# A three-helix minibinder against an actinomycete CHAT domain-containing protein

The starting design is a 63-residue minibinder that meets a largely helical, nonpolar surface on a CHAT domain-containing protein from Actinomycetes. All structures and binding outcomes described here come from computation, not from measurement.

Target sequence: MATNGIYCLEGEWDADLRKRQSVQPVLQMLESLGMIKFIHRDVATREELEHYLARWERSTYDDYQVLYLATHGDRSTISWSSHNSMTLDGLADALGDTAQGCYVYLGGCSVLASEEDASRFVRKTGAAALCGYRKDVDWIEGAAFELIMLDALANHTGRPKTLFISLMKRHSQLAALYEFVLVTKAEVFSSKK

Starting design: MSEADEEFARRVEEFLAEYAEFLEGFSPEDRDLAAAAMIVIEDGDLETLRLAVRFVKRQLGED

Structure prediction before any mutation:
């Protein structure tokens, strides 16, 4: 069975450093089960985020087809620490063509509320798809749903449309609850349509 | 199967009951995996992860 990798950059979920929230244990669970492999780095500053985005080099990490940004989000903005945020346009600029042909998965709440902003992101980066949610996602429930989505994204071969159809056959109720969206260059796929 | 493994399995049953409405949104074969992930993200320690992995492997091997 072919195994594809996940390249995860995780922000600071809480300003209180004593809080230990992280998606890494769920990624480790998937890896220990033989379902995925992953790279995980914590990012706090803009320089750190930009450094690791640039390090996701296609020639070296072509088997890591999913960029997973585990950060806060809101209306076309990702926020990875108390003082660091950027728009989807800014993220597209930081990525350049590094994400071309890859999946970009934004774990932040409501970050894909604007179809226009999401479509522009895909056009600017050449990503195969941008994935995320239009609604808020509970921390614990989100971990379970994201685990299933990340496995599907990491192991998918073929067109993004085929992936979306498969996900809706298995998970339409949960996708509708969070308003999961998959955006390609040609089309926006959502559970509401 | 160790005593800790039995306790983890009971905790999964508790999550399946407590979060039944949410977990029913997953296919039956995915519910144990989903519940285990919820426990792992909530606790976040190495022992819980080890127990969760063993639990899921047992469930998949039985299916």
């Amino acid at each position: 069975m072919a195994t594809n990798g996940i390249y995860c950059l995780e922000g600071e979920w809480d300003a209180d450093l004593r809080k230990r929230q992280s998606v890494q244990p769920v990624l480790q669970m998937l890896e220990s089960l033989g379902m995925i492999k992953f790279i995980h780095r914590d990012v706090a500053t803009r320089e750190e985020l930009e450094h690791y985005l640039a390090r996701w080099e296609r020639s070296t990490y072509d088997d890591y087809q999913v960029l997973y940004l585990a950060t806060h989000g809101d209306r076309s903005t990702i926020s990875w620490s108390s003082h660091n945020s950027m728009t989807l346009d800014g993220l597209a600029d930081a990525l350049g063509d590094t994400a071309q042909g890859c999946y970009v998965y934004l774990g932040g709440c409501s970050v894909l509320a604007s179809e226009e902003d999401a479509s522009r992101f895909v056009r600017k980066t050449g990503a195969a798809a941008l994935c995320g949610y239009r609604k808020d996602v509970d921390w614990i429930e989100g971990a379970a749903f994201e685990l299933i989505m990340l496995d599907a994204l990491a192991n998918h071969t073929g067109r993004p449309k085929t992936l979306f159809i498969s996900l809706m056959k298995r998970h339409s109720q949960l996708a509708a609850l969070y308003e999961f969206v998959l955006v390609t260059k040609a089309e926006v796929f959502s559970s509401k349509k | 199967m160790s005593e800790a493994d039995e306790e983890f399995a009971r905790r999964v049953e508790e999550f399946l009951a407590e979060y039944a409405e949410f977990l029913e949104g997953f296919s039956p074969e995915d519910r144990d995996l989903a519940a285990a992930a919820m426990i792992v993200i909530e606790d976040g320690d190495l022992e819980t992860l080890r127990l969760a992995v063993r639990f899921v492997k047992r469930q998949l091997g039985e299916d």

The binder's F22, in helix 1, and F26, in the following loop, lie against target A144 and L174, with F22 also reaching E141 and Y178, and F26 reaching I148. In helix 2, binder D30 forms a salt bridge with target R170, binder L33 meets target L147, and binder M38, V40, I41 and E42 cover the region around target P25, V26 and I140. Helix 3 sets L49, V53, V56 and K57 along the target helix bearing Q28, M29, S32 and L33.

Each mutant is compared with the parent sequence, meaning the best design up to that point.

## Helix 3 beside target L33

The swap K57→I is predicted to be advantageous. The binder's lysine rests against target L33, whereas the shorter, branched isoleucine only grazes it, so the contacts do not account for the gain. This mutant becomes the parent sequence.

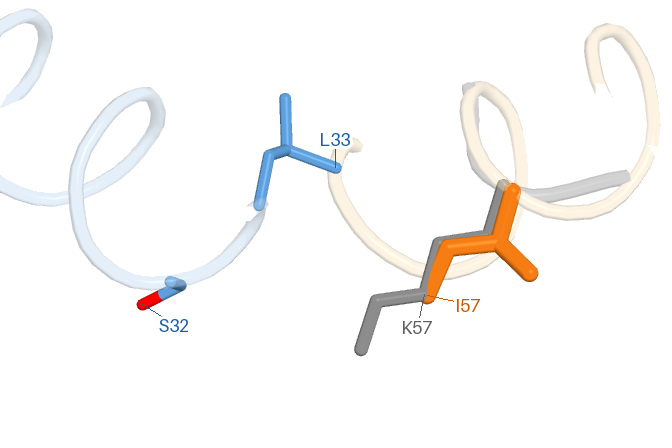
Binder K57→I near target S32 and L33, with the old side chain gray, the new one orange and target residues blue, as in all the close-ups. Here and below, any dashes link polar atoms that lie close in one sampled model; the text counts only contacts that most of the models share.

## Helix 1 and the following loop

F26→N is predicted to diminish binding sharply. The binder's phenylalanine lies against target A144, I148 and L174, and with asparagine the complex can no longer be modelled reliably. A small, polar amide is probably a poor match for side chains that offer it no hydrogen bonds. F26 stays.

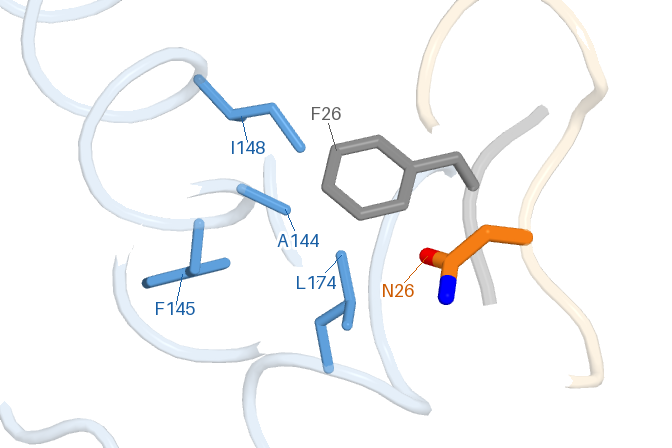
Binder F26→N with target A144, F145, I148 and L174.

With F22→R, the design is expected to be a much weaker binder. In the parent sequence, the ring spans target E141, A144, L174 and L177; the mutant has no dependable placement. Arginine could in principle pair with E141, but it presumably brings charge into surroundings that are otherwise nonpolar. The swap is dropped.

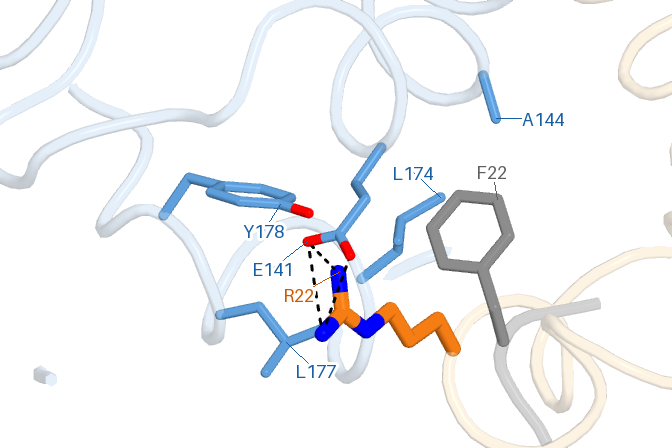
Binder F22→R with target E141, A144, L174, L177 and Y178.

F26→D is predicted to be severely damaging. As with asparagine, the fit to target A144, I148 and L174 gives way to an uncertain complex. Since the neutral amide also fares badly, the likely trouble goes beyond charge to the loss of a large hydrophobic side chain. The parent sequence is unchanged.

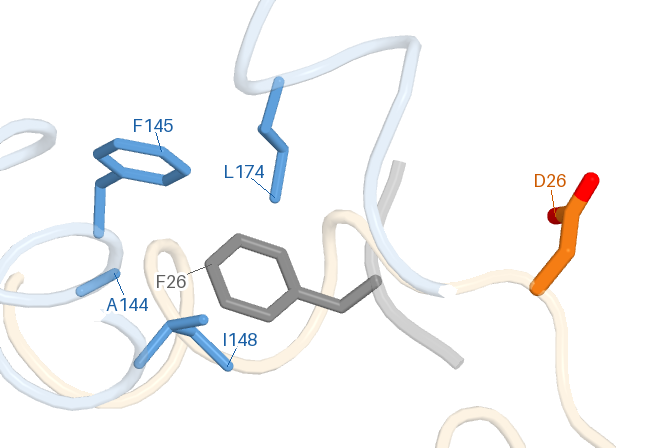
Binder F26→D, overlaid on the parent's pose, with target A144, F145, I148 and L174.

The mutant F22→D is expected to be a far weaker binder. No reliable arrangement emerges once the ring on target E141, A144, L174 and L177 is gone. Aspartate may be repelled by E141, but poor results with both signs of charge point more to the missing nonpolar surface. F22 is retained.

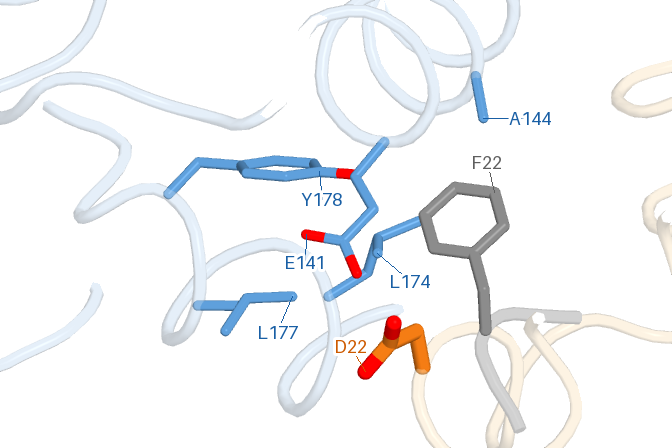
Binder F22→D with target E141, A144, L174, L177 and Y178.

## Helix 2 and its neighbors

Together, Y19→L, I41→L and G44→V are predicted to diminish binding greatly. In the parent sequence, Y19 in helix 1 leans on target E141, I41 in helix 2 nestles among target V26, W139, I140 and A143, and the loop residue G44 brushes target P25. The mutant's position is too uncertain to reveal which swap is responsible, and none is kept.

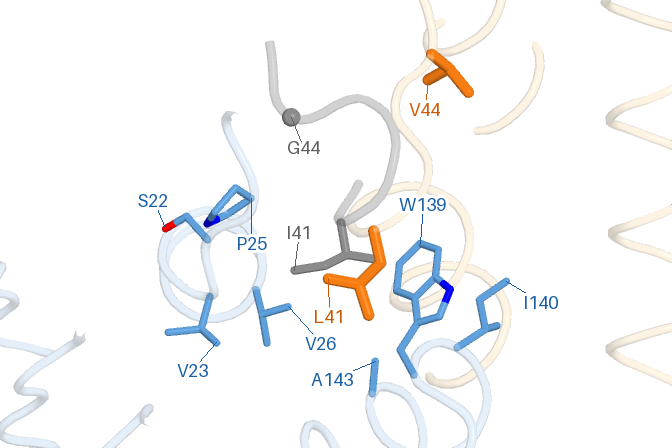
Binder I41→L and G44→V with target S22, V23, P25, V26, W139, I140 and A143.

Swapping binder L33→D is predicted to be very damaging. The leucine sits against target M35 and L147, while the aspartate mutant finds no convincing way to dock. Burying a carboxylate there would cost it water without supplying a charged partner, a plausible reason for the loss. The leucine remains.

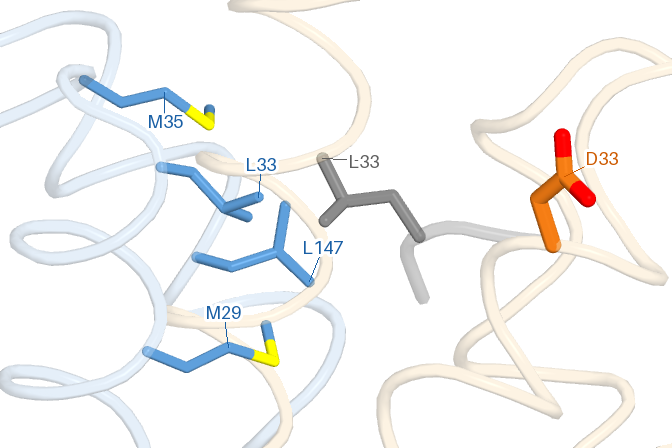
Binder L33→D, overlaid on the parent's pose, with target M29, L33, M35 and L147.

## The end of helix 3

L60→R is predicted to boost binding greatly. The binder's leucine has no consistent contact with the target, and arginine only skims target L33 and M35. Such light contact hardly explains so large a gain; removing a leucine that does nothing at the interface may matter more. R60 joins I57 in the parent sequence.

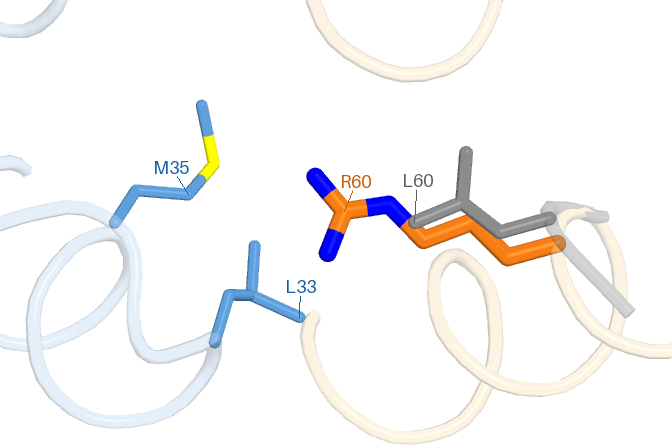
Binder L60→R with target L33 and M35.

## Along the target helix bearing A144

The combination of F26→M, L33→M and G44→S is expected to be a much weaker binder. Binder M33 keeps the leucine's contacts with target M35 and L147, and S44, like glycine, brushes target P25. At position 26, however, contact with target A144 and I148 dwindles to a light touch on I148, and binder M38 also loses target E141. The missing ring is a reasonable suspect, though this mutant does not isolate it. The swaps are discarded.

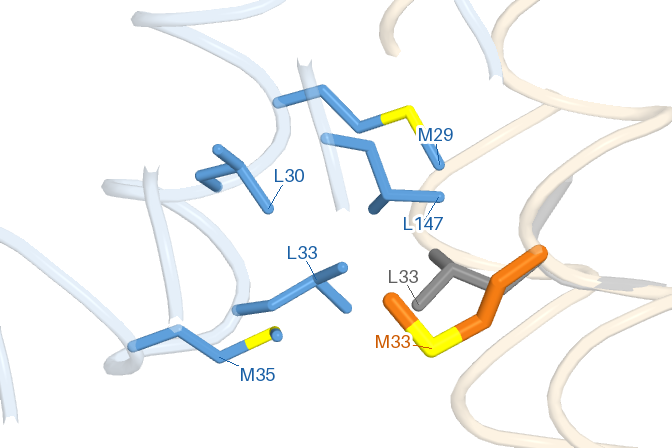
Binder L33→M with target M29, L30, L33, M35 and L147.

A34→F, in helix 2, is predicted to be highly damaging. The alanine only just reaches target A144, whereas phenylalanine presses against I140, A143, A144 and L147. Binder Y19, L33 and A37 gain contacts too, but binder F26 loses target I148, and M38 loses I140 and E141. The ring appears to make room for itself at the expense of established packing. A34 stays.

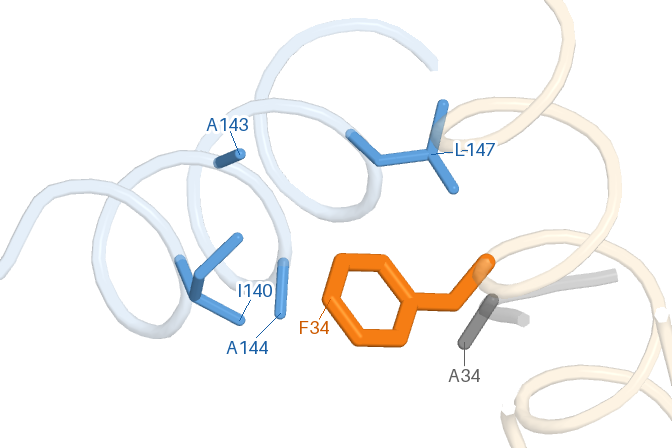
Binder A34→F with target I140, A143, A144 and L147.

A34→L is predicted to diminish binding steeply. Leucine meets target A144 more fully than alanine does, but binder F26 loses that same residue, and binder I41 and E42 come away from target I140. Both enlargements thus disturb neighboring contacts, suggesting that the helices sit best with a small side chain between them. Alanine is again kept.

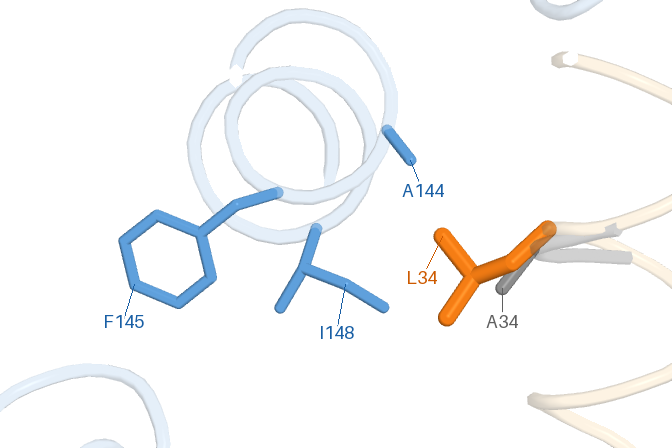
Binder A34→L with target A144, F145 and I148.

A mutant carrying E24→P, G25→A and I41→F is expected to be a far weaker binder. Position 24 stays clear of the target, while position 25 trades faint contact with target R170 and Q173 for packing against L174. F41 keeps target V26 and W139, leaves I140 and A143, and extends to W13, Q21, S22 and V23, with a backbone hydrogen bond to S22. Other contacts are gained, but binder F22, F26 and M38 lose target A144, I148 and E141, respectively. The ring may shift the binder, or proline may distort helix 1; the effects cannot be separated. Nothing is carried forward.

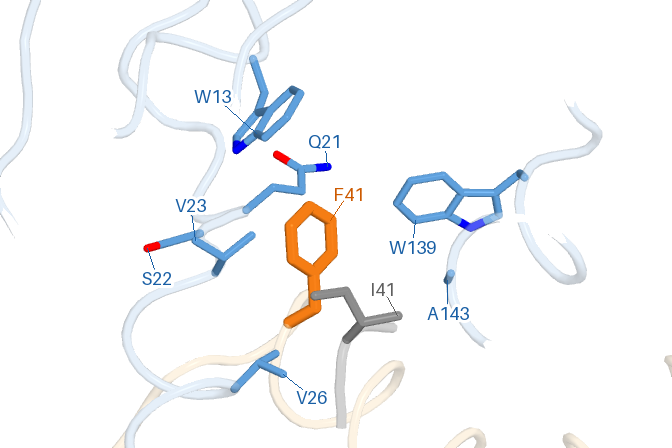
Binder I41→F with target W13, Q21, S22, V23, V26, W139 and A143.

Together, Y19→H, I41→L and I57→K are predicted to boost binding. Histidine keeps the tyrosine's contact with target E141 and adds a hydrogen bond to its carboxylate. L41 retains target V26, W139 and A143, exchanging I140 for A144 and L147, and the restored lysine rests on target L33 again. Binder A37 and V40 gain target V26, binder L33 moves from target L147 to I148, and F22 and F26 leave A144. No single swap can be credited, especially as I41→L also belongs to an earlier unfavorable combination. All three enter the parent sequence.

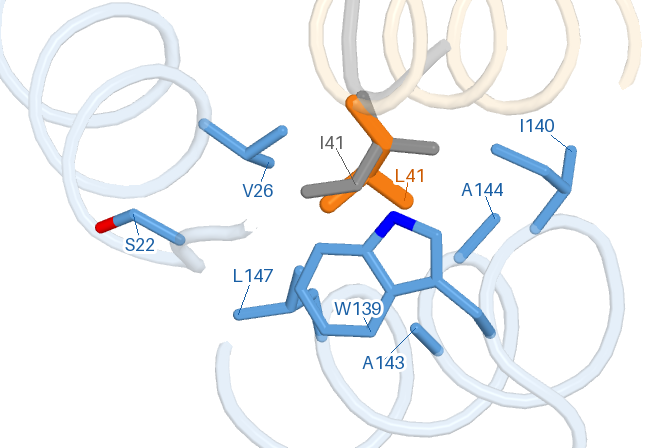
Binder I41→L with target S22, V26, W139, I140, A143, A144 and L147.

## Around target F145 and M35

In this new background, F22→D is predicted to be severely damaging. The binder's ring now lies against target E141, F145 and L174, and aspartate again leaves the complex without a trustworthy model. The site seems to need a nonpolar occupant even after its contacts shift, and F22 stays.

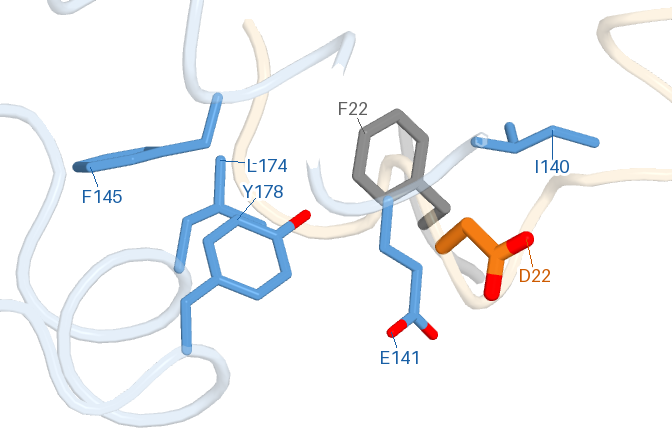
Binder F22→D with target I140, E141, F145, L174 and Y178.

With F26→L, L33→F and R60→K, the design is expected to be a much weaker binder. In the parent sequence, F26 fits among target F145, I148, H171 and L174, binder L33 meets target L30, M35 and I148, and R60 skims target L33 and M35. The mutant cannot be placed with confidence. Each swap preserves hydrophobicity or charge, so shape may matter, though the culprit is unknown. The set is dropped.

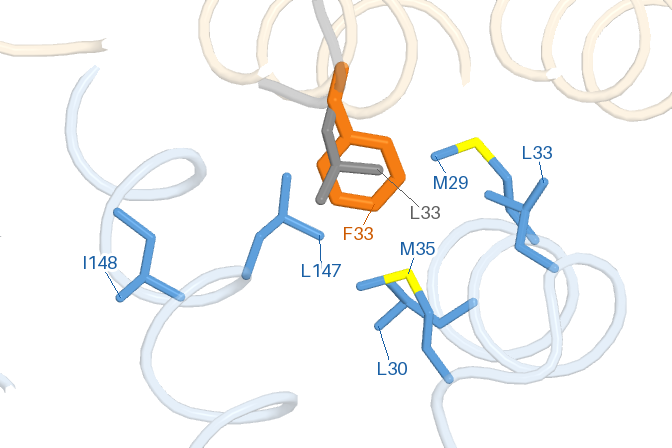
Binder L33→F with target M29, L30, L33, M35, L147 and I148.

R60→Y is predicted to be tolerated, leaving binding about unchanged. Arginine's light touch on target L33 and M35 disappears, and tyrosine makes no lasting contact. Neither that touch nor the positive charge seems essential, and the contacts leave arginine's earlier advantage over leucine unexplained. The parent sequence keeps R60.

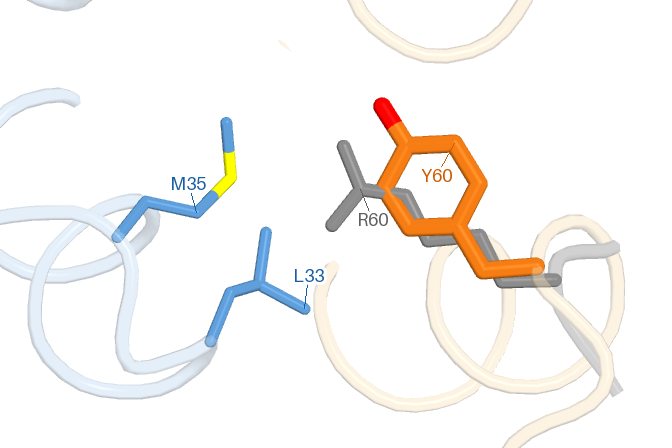
Binder R60→Y with target L33 and M35.

## The interface as a whole

The best design overall carries Y19→H, I41→L and L60→R, with position 57 back to lysine. Its interface is modelled with confidence, and it is expected to be a much stronger binder than the starting design.

Final design: MSEADEEFARRVEEFLAEHAEFLEGFSPEDRDLAAAAMIVLEDGDLETLRLAVRFVKRQRGED

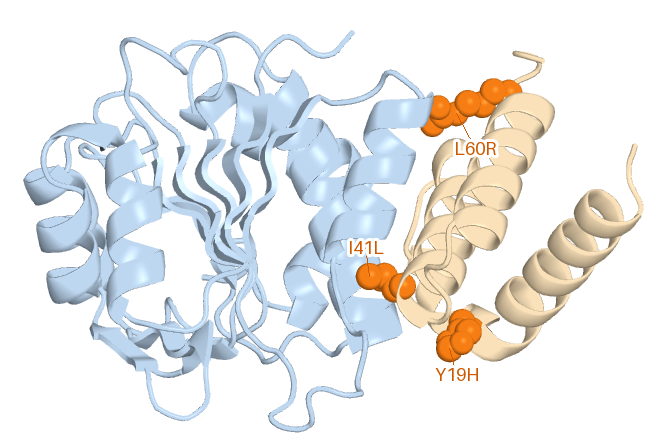
The final complex, with the target pale blue, the binder pale orange and side chains that differ from the start as orange spheres.

The predictions favor large hydrophobic side chains at binder positions 22 and 26, facing target F145, I148 and L174, with phenylalanine the best tried at both. They favor leucine at binder position 33, beside target M35, and a small alanine at 34. An aliphatic side chain suits position 41, near target V26 and W139, and histidine at 19 offers a hydrogen bond to target E141, although H19 and L41 show a benefit only in combination. At position 60, arginine is preferred to leucine, and tyrosine can stand in for it.

The salt bridge from binder D30 to target R170 persists, as does packing by binder M38, V40, L49, V53 and V56, but these positions are never varied. The predictions argue against charge at binder positions 22, 26 and 33, a small polar residue at 26, and bulk at 34, where new contacts come at the cost of those already holding the modelled interface together.